# Side-chain changes in a nanobody designed against a PaaI family thioesterase

The target is a PaaI family thioesterase from Coriobacteriia.

Target sequence: MREDATLEEVQKKFANDHFASDVVGVRIVEASKGHAICELDVEDRLRNEKGGIMGGAIFTLADFAIVAASAIGQEASVSVNINIEFMSATKGDKLIAEASVDKEGRHLAFYNCFVKDSLGRPIARVTATVMHVA

Starting nanobody, numbered sequentially along the chain: EVQLVESGGGLVQPGGSLRLSCTTSTSGVIIFQNGWYRQAPGKQRELVASINRHGTTRYADSMKGRFTISRDNARNTVFLEMNNLTTEDTAVYYCNALARPGDPLVDYYWGQGTQVTVSS

Modelled complex:
């Protein structure tokens, strides 16, 4: 994707990820080379049998943010490793994920992503290794 | 520090209109998104509308067509035009901002709320 892609262009491209966009409901709020912010409304359909938000939904939110951030200014990339640590239960009515590049190399990039709820609770922290394949 | 001040609430008759305003007091902080929410007695706070810094809007399905969100970037002010109001619209209306005020992590910041009452 072009380094100067607009938010609208990024949103249009990633709307084709129907699992993240439509099934989970992740929205891109901000995206630029090496940085993205995504959000997700907390809804009952995302809850597990214990009433907590499914870990997979939180993972999808964070992954979507990392993918959006790492695609800008790159022809093609794949995630090699993603690690997630769930720190707190979600209490707020929204989740936000902010992905940032820690290091951009020629072939590998290293990302972090931090997930909070709308009450400021630290929900999850994520690290990822992304490989530039082109 | 991010502070938000709502204004424009009050008492209005059914079928009436109100314009809510929310001014964000910042010191060079980037505001990524603003939203209007409402909370009626005994109910959960719910989204009414949001607008990001690029002008993209989102509305709750029940508000679409009656309510309009807009933003004046020069004044750091977001507006909610509410038309054809009914008693079901009676609630405290809150504005919020998604921002990063010098902290490396983005967060939500909330106003204190403004009461809207629709009654005869």
């Amino acid at each position: 994707m072009r380094e100067d892609a607009t938010l609208e262009e990024v949103q249009k491209k990633f709307a084709n990820d129907h699992f993240a966009s439509d099934v989970v409901g992740v929205r891109i709020v901000e995206a630029s080379k090496g940085h993205a912010i995504c959000e997700l409304d907390v809804e009952d359909r995302l809850r597990n049998e214990k009433g907590g938000i499914m870990g997979g939904a939180i993972f999808t939110l964070a992954d979507f943010a990392i993918v959006a951030a790492s695609a800008i200014g790159q022809e093609a990339s794949v995630s090699v490793n993603i690690n997630i640590e769930f720190m707190s239960a979600t209490k707020g009515d929204k989740l936000i994920a902010e992905a940032s590049v820690d290091k951009e190399g020629r072939h590998l990039a290293f990302y972090n992503c931090f997930v909070k709820d709308s009450l400021g609770r630290p929900i999850a922290r994520v690290t990822a290794t992304v490989m530039h394949v082109a | 520090e991010v502070q938000l001040v709502e204004s424009g609430g009050g008492l209005v008759q059914p079928g009436g209109s109100l314009r809510l305003s929310c001014t964000t007091s910042t010191s060079g902080v980037i505001i990524f998104q603003n939203g209007w929410y409402r909370q009626a007695p005994g109910k959960q706070r719910e989204l009414v509308a949001s607008i990001n810094r690029h002008g993209t809007t989102r509305y709750a399905d029940s508000m679409k067509g009656r309510f309009t969100i807009s933003r004046d970037n020069a004044r750091n002010t977001v507006f909610l035009e509410m038309n054809n109001l009914t008693t079901e619209d009676t609630a405290v209306y809150y504005c919020n901002a998604l921002a990063r005020p010098g902290d490396p992590l983005v967060d939500y910041y909330w106003g204190q709320g403004t009461q809207v009452t629709v009654s005869s």

All structures and changes in binding described here are computed predictions, and none has been checked by experiment.

## Step 1: Y108H

The binder's Tyr108, in CDR3, hydrogen-bonds to target Glu39 and rests against Lys94, Ile96 and Ser118. The Y108H variant's affinity is estimated to be far lower than that of the parent sequence, here the starting design. The variant cannot be placed reliably on the target, so its contacts are unknown. Histidine is smaller and more polar than tyrosine and may cover Ile96 poorly.

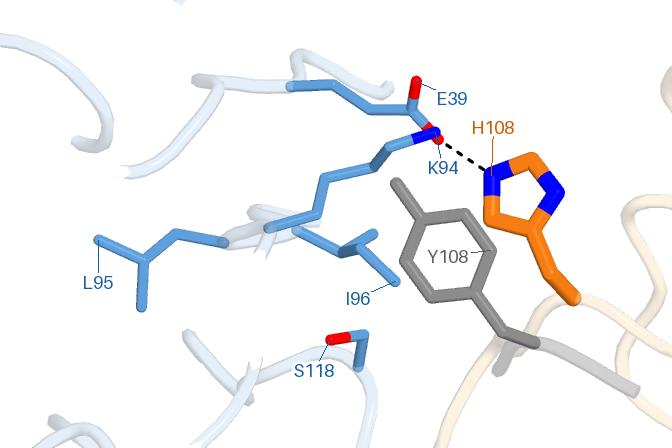
Y108H is shown with the old side chain in gray, the new one in orange, and target Glu39, Lys94, Ile96 and Ser118 in blue. In every panel, a dashed line is a polar contact in that particular model; a bond that most other predictions lack is treated as absent in the text.

## Step 2: Y108D

The same tyrosine, lying between target Glu39 and Ile96, now becomes aspartate. Under Y108D, the interface is predicted to become much weaker, and again no dependable binding geometry emerges. A short carboxylate offers little to hydrophobic Ile96 and could be repelled by Glu39. Tyr108 stays.

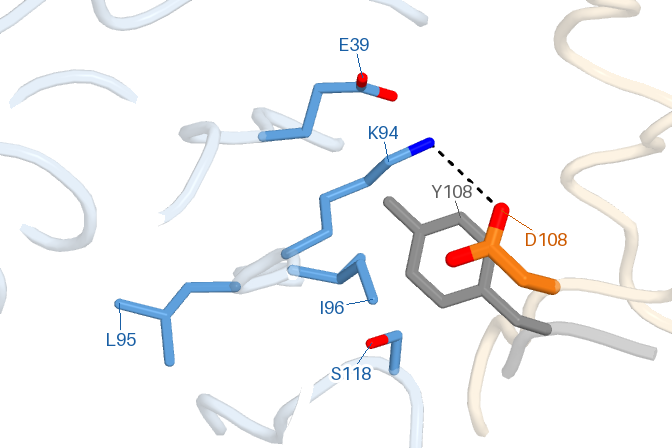
Y108D is shown near target Glu39, Lys94, Ile96 and Ser118.

## Step 3: P104F + Y108F

Pro104, in CDR3, only grazes target Glu98, while Tyr108 reaches Glu39 through its hydroxyl. The predicted outcome for P104F + Y108F, compared with the parent sequence, is a wash, and neither change is kept.

Phe104 finds no lasting partner. Phe108 gives up the hydrogen bond but lies against target Lys94, Ile96, Asp117 and Ser118, while the binder's framework Tyr37 loses its packing with Lys94. Nonpolar coverage at 108 may matter more than the hydroxyl, although the paired change limits that inference.

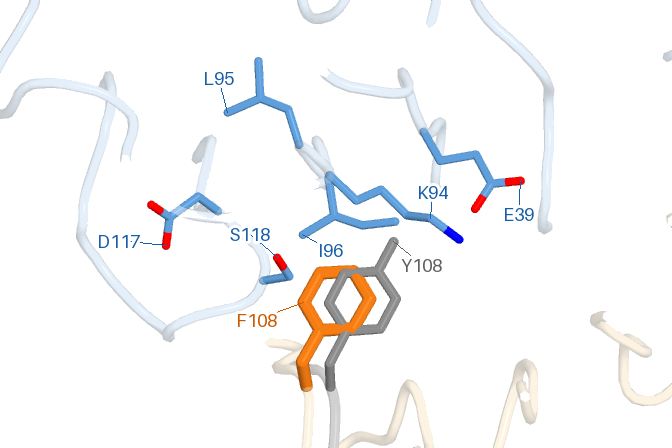
Y108F is shown among target Glu39, Lys94, Ile96, Asp117 and Ser118.

## Step 4: N52F + R58E

Both positions are in CDR2. Asn52 brushes target Leu7, Gln11 and Val29. Arg58 forms a salt bridge with target Asp41 and lies against Arg27, close to the like charges of Arg27 and Lys94.

With the parent sequence as the baseline, N52F + R58E sharply lowers predicted affinity and is dropped. The model settles on no clear pose. Glutamate could turn the attraction to Asp41 into repulsion, or phenylalanine could be too bulky at 52; this pair cannot separate those explanations.

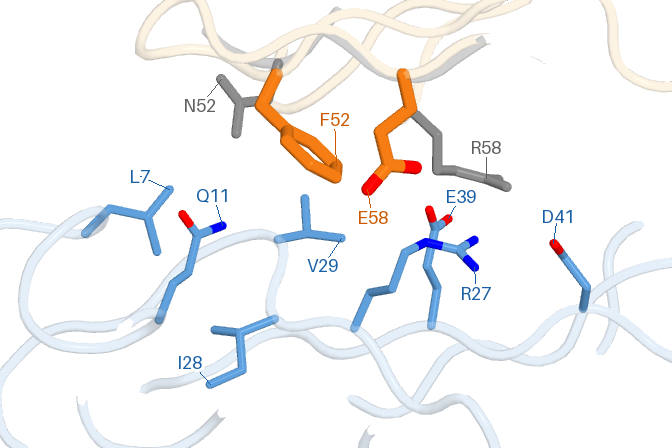
N52F + R58E is laid onto the earlier design's pose, near target Leu7, Gln11, Arg27, Val29 and Asp41.

## Step 5: R53F + Y108I

Arg53, in CDR2, forms a salt bridge with target Glu30, and Tyr108 covers the patch around Ile96. The variant's affinity is estimated to be far below that of the parent sequence, which is retained. Its placement is too uncertain to assign contacts. Phenylalanine cannot supply the charge that Glu30 pairs with, and isoleucine cannot hydrogen-bond to Glu39, so either could contribute.

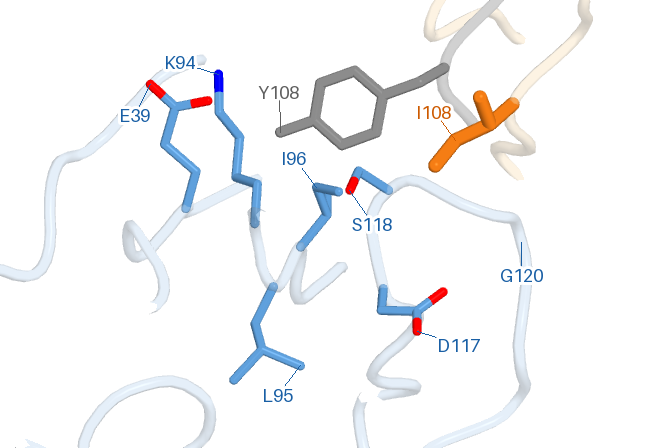
Y108I is shown near target Glu39, Lys94, Ile96 and Ser118.

## Step 6: R58L + Y108R

These changes replace the binder's arginine that pairs with target Asp41 and its tyrosine beside Glu39, Lys94 and Ile96. Under R58L + Y108R, the interface is expected to become much weaker, so both are discarded. No trustworthy pose is found. Leucine forfeits the salt bridge, and arginine at 108 would bring positive charge near Lys94, but their separate costs are unknown.

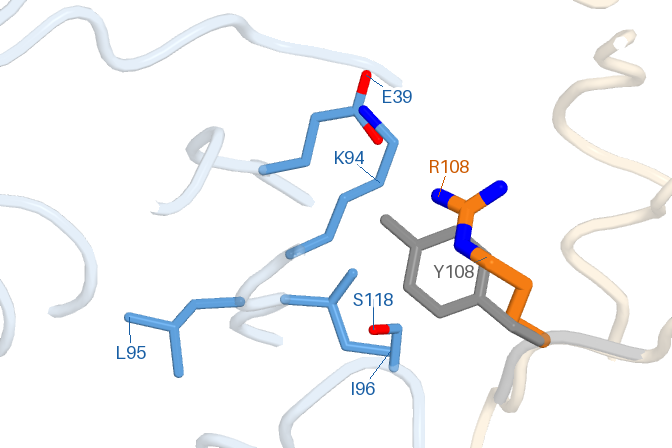
Y108R is laid onto the earlier design's pose, near target Glu39, Lys94, Ile96 and Ser118.

## Step 7: T57L + D107S

Thr57, in CDR2, has no consistent contact with the target. Asp107, in CDR3, forms a salt bridge with target Lys116. The predicted outcome for T57L + D107S is a gain over the parent sequence, and both changes are carried forward.

Ser107 hydrogen-bonds to Lys116, Leu57 stays clear of the target, and the binder's Arg100 loses its hydrogen bond to target His35. These contacts do not readily explain the gain, and neither change can take the credit alone. They do suggest that Lys116 can be served by a small neutral partner.

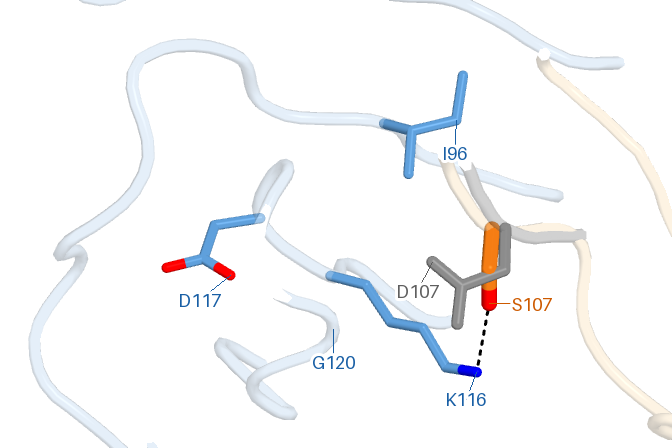
D107S is shown near target Ile96, Lys116 and Asp117.

## Step 8: N52T

The binder's Asn52 makes only glancing contact with target Val29 and with Leu7 and Gln11 on a helix. Against the new parent sequence, N52T raises predicted affinity and is adopted.

Thr52 settles against Leu7 and Val29, and the binder's Thr56 now meets Gln11. Threonine's methyl group probably suits these aliphatic neighbors better than an amide does, while adding none of the bulk of the phenylalanine in step 4.

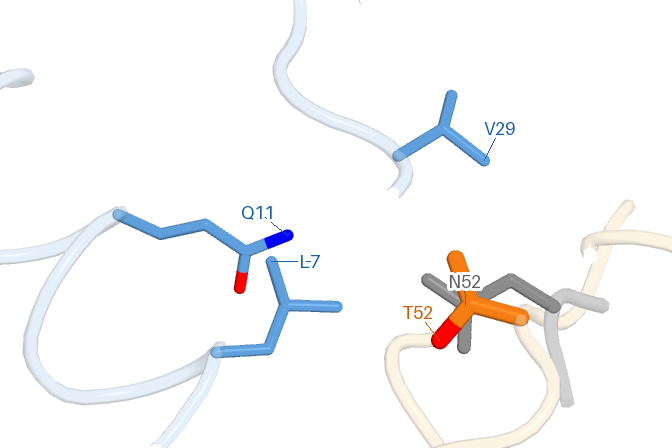
N52T is shown beside target Leu7, Gln11 and Val29.

## Step 9: Q33M + P101K + L105Y

Gln33, in CDR1, touches target Val29 and hydrogen-bonds to Glu39. In CDR3, Pro101 has no regular partner, and Leu105 lies against target Phe114 and Lys116. The variant's affinity is estimated to be higher than that of the parent sequence, and all three changes are kept.

Met33 retains Val29 without the hydrogen bond, Tyr105 contacts Phe114 alone, and Lys101 does not engage the target. The backbone of the binder's Val106 gains a hydrogen bond to Lys116, while Thr56 loses its packing with Gln11. Better nonpolar matching and the added backbone bond are plausible reasons, but no change is isolated.

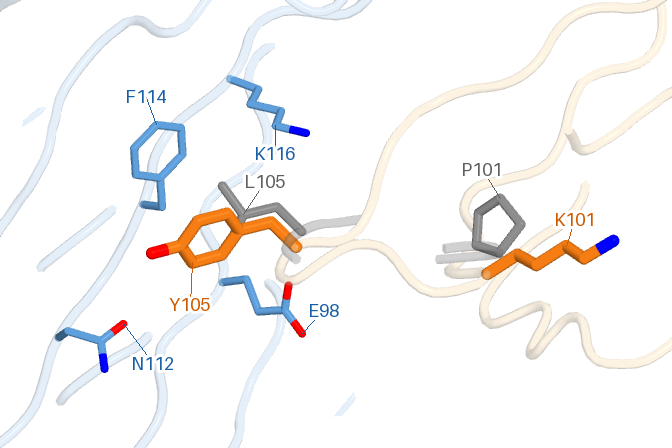
L105Y and P101K are shown near target Glu98, Asn112, Phe114 and Lys116.

## Step 10: Y108I

Tyr108 still bonds to target Glu39 and covers Lys94, Ile96 and Ser118. Under Y108I alone, the interface is predicted to become neither stronger nor weaker, and the tyrosine is retained.

Ile108 keeps contact with Ile96 and Ser118. The binder's Met33 and Arg58 take up Glu39, through packing and a salt bridge respectively, while Tyr37 loses Lys94. With steps 1 to 3, this suggests that 108 needs hydrophobic surface but not necessarily a ring. It also casts suspicion on R53F in step 5, although the parent sequence was different then.

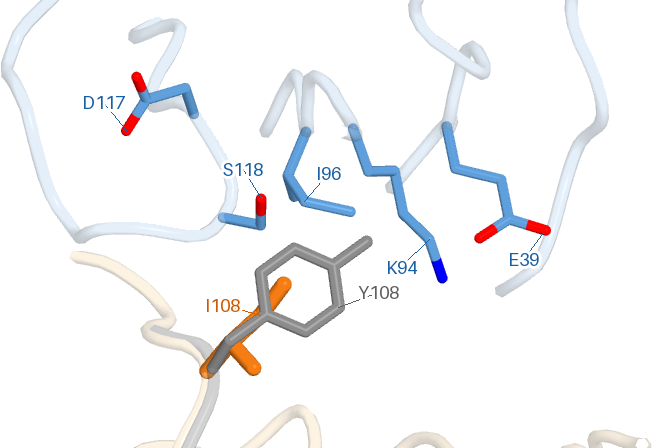
Y108I is shown near target Glu39, Lys94, Ile96 and Ser118.

## Step 11: F32W

Phe32, in CDR1, sits against target Glu30 and Ile37. The predicted outcome for F32W, relative to the parent sequence, is a loss, so Phe32 stays. Trp32 keeps those neighbors and also reaches target His35. The contacts do not explain the decline, though the larger ring may fit less comfortably. Touching more of the target need not improve a design.

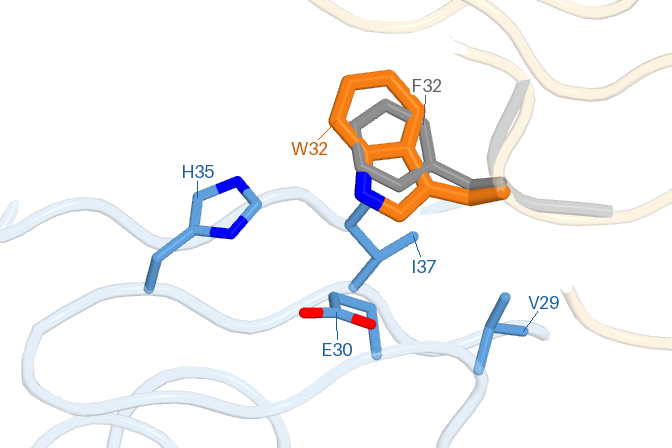
F32W is shown among target Val29, Glu30, His35 and Ile37.

## Step 12: P104R

The binder's Pro104 just skims target Glu98. P104R keeps predicted affinity at about the level of the parent sequence and is not adopted.

Arg104 forms no persistent contact. Elsewhere in the binder, Tyr108 gains packing with target Glu39 and Trp110 hydrogen-bonds to the backbone of Ser118, but Val106 loses its backbone bond to Lys116. Since phenylalanine also found no partner at 104, this side chain probably contributes little directly.

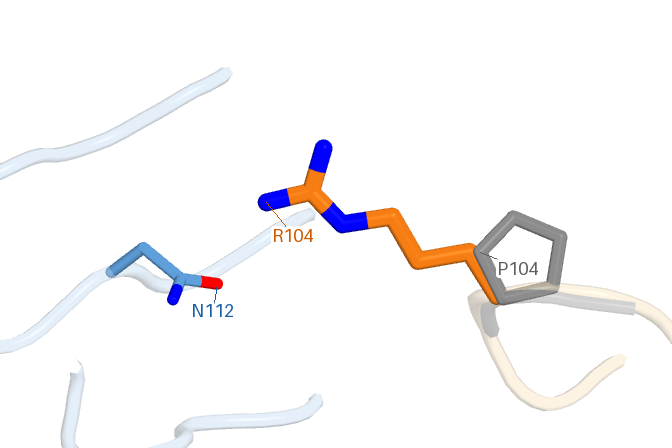
P104R is shown with target Asn112.

## Step 13: T52I + R53S + Y105F

The binder's Thr52 touches target Val29, Arg53 pairs with Glu30, and Tyr105 rests against Phe114. The variant's affinity is estimated to be far lower than that of the parent sequence, and the set is rejected.

Ile52 keeps Val29, Phe105 touches Phe114 and Lys116, and Met33 gains Glu39. Ser53, however, no longer engages the target. The binder's His54 also loses its hydrogen bond to Glu30, and Val106 and Ser107 lose theirs to Lys116. The loss of these polar links probably outweighs the packing, though no single change can be blamed.

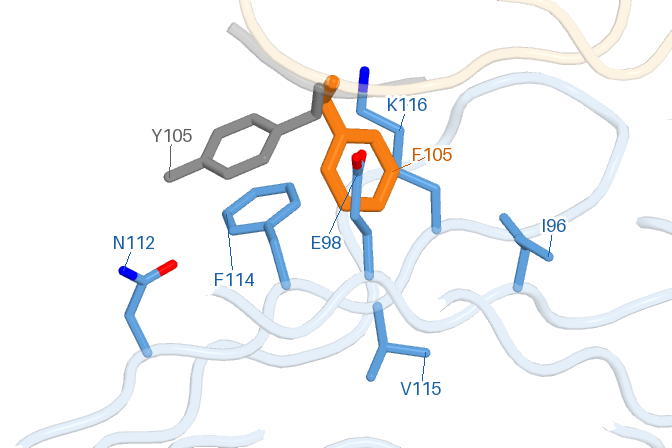
Y105F is shown near target Glu98, Asn112, Phe114 and Lys116.

## Step 14: M33N

The binder's Met33 lies against target Val29. Under M33N, the interface is expected to become weaker, so methionine remains. Asn33 makes only faint contact with Val29 and Glu39, although Thr52 picks up target Leu7. Both glutamine and methionine reach Val29 well, so asparagine is probably too short for this position.

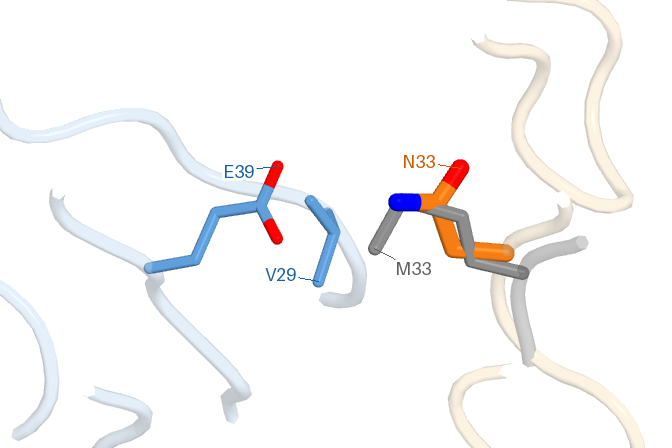
M33N is shown beside target Val29 and Glu39.

## Step 15: T56S + Y105F + V106R

The binder's Thr56 hydrogen-bonds to target Gln11, and Tyr105 touches Phe114. Val106 nestles against target Ile37 and Glu98, with its backbone bonded to Glu98 and Lys116. The predicted outcome for the trio is a large loss against the parent sequence, and none is kept.

The complex has no well-defined arrangement. V106R is the most drastic change chemically and could disrupt the snug backbone pairing. However, Y105F also appeared in step 13 and cannot be cleared.

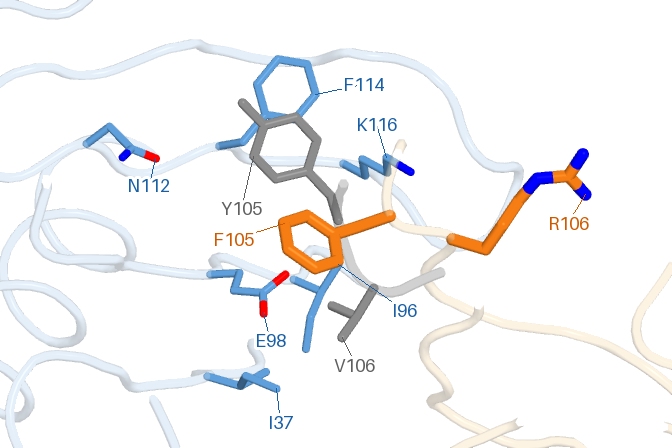
V106R and Y105F are laid onto the earlier design's pose, near target Ile37, Glu98, Phe114 and Lys116.

## Step 16: L98Y + R100N + Y108W

In CDR3, Leu98 and Tyr108 both contact target Ile96, while Arg100 forms a salt bridge with Glu98. Relative to the parent sequence, these changes greatly lower predicted affinity and are discarded. No reliable pose results. Enlarging both side chains around Ile96 may crowd the site, and asparagine cannot maintain the salt bridge; either or both could be responsible.

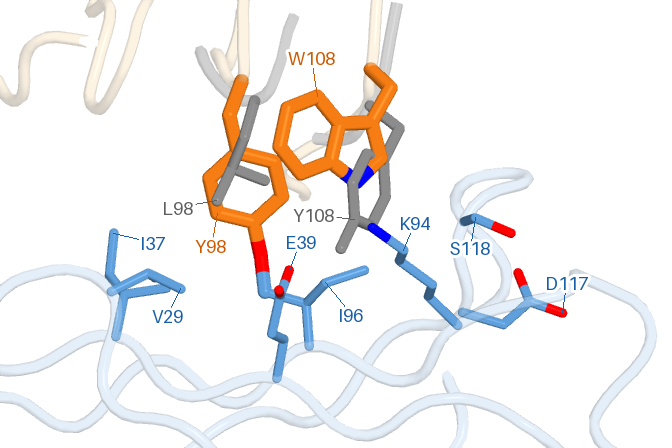
Y108W and L98Y are shown near target Val29, Glu39, Lys94, Ile96 and Ser118.

## Step 17: R53Y + S107L

The binder's Arg53 pairs with target Glu30, and Ser107 hydrogen-bonds to Lys116. The variant's affinity is estimated to be far below that of the parent sequence, which stands.

Tyr53 makes no sustained contact. Leu107 and Tyr105 lean against Lys116, and Met33 against Glu39, but Val106 loses its backbone bonds to Glu98 and Lys116. As in step 13, added packing appears not to repay lost polar links. Every replacement of Arg53 accompanies a large predicted loss, though always alongside other changes.

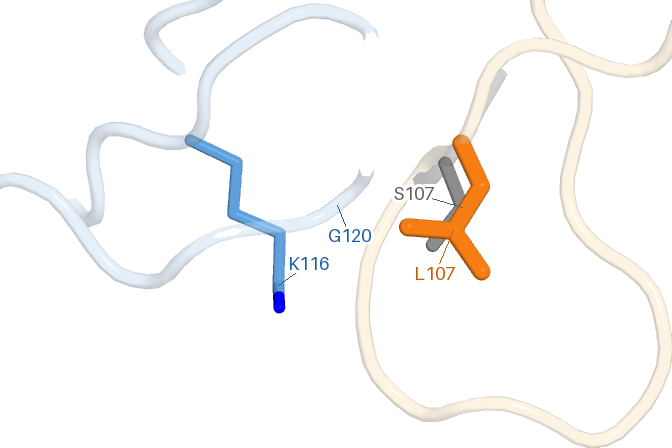
S107L is shown beside target Lys116 and Gly120.

## The resulting design

The best design is the one from step 9, carrying Q33M + N52T + T57L + P101K + L105Y + D107S. It is predicted to bind far better than the starting nanobody, and its interface is modelled with confidence.

Final sequence: EVQLVESGGGLVQPGGSLRLSCTTSTSGVIIFMNGWYRQAPGKQRELVASITRHGTLRYADSMKGRFTISRDNARNTVFLEMNNLTTEDTAVYYCNALARKGDPYVSYYWGQGTQVTVSS

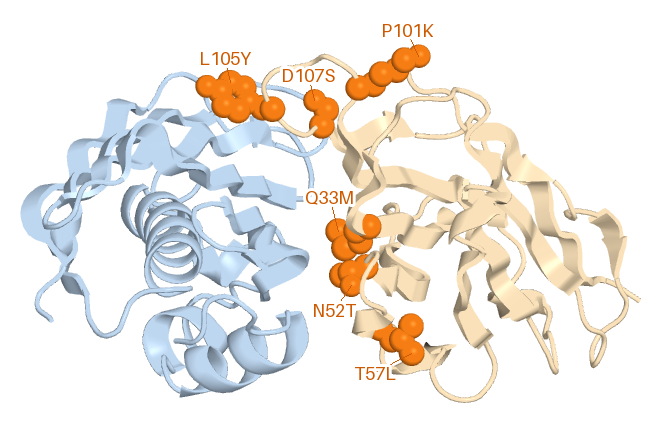
The final complex is shown with the target in pale blue, the binder in pale orange, and side chains that differ from the start as orange spheres.

## What this target wants from a binder

The predictions favor nonpolar side chains of suitable size over the target's strands. Binder position 108 covers Ile96 alongside Leu98: tyrosine works there, as does isoleucine in the later design and apparently phenylalanine. Target Val29 is best met by a long side chain such as Met33 and a compact one such as Thr52. Phe32 and Val106 cover target Ile37, and Tyr105 meets Phe114.

Around this packing, the predictions favor keeping binder Arg53, Arg58 and Arg100 opposite target Glu30, Asp41 and Glu98, respectively, although none was changed alone. They also favor a small polar residue at 107 and preserving Val106's backbone bonds to Glu98 and Lys116. Positions 57, 101 and 104 offer little direct contact.

The clearest things to avoid, according to the predictions, are histidine or aspartate at 108, tryptophan at 32 and asparagine at 33. The combined changes also argue against giving up the polar links to target Glu30 and Lys116 in exchange for extra hydrophobic contact.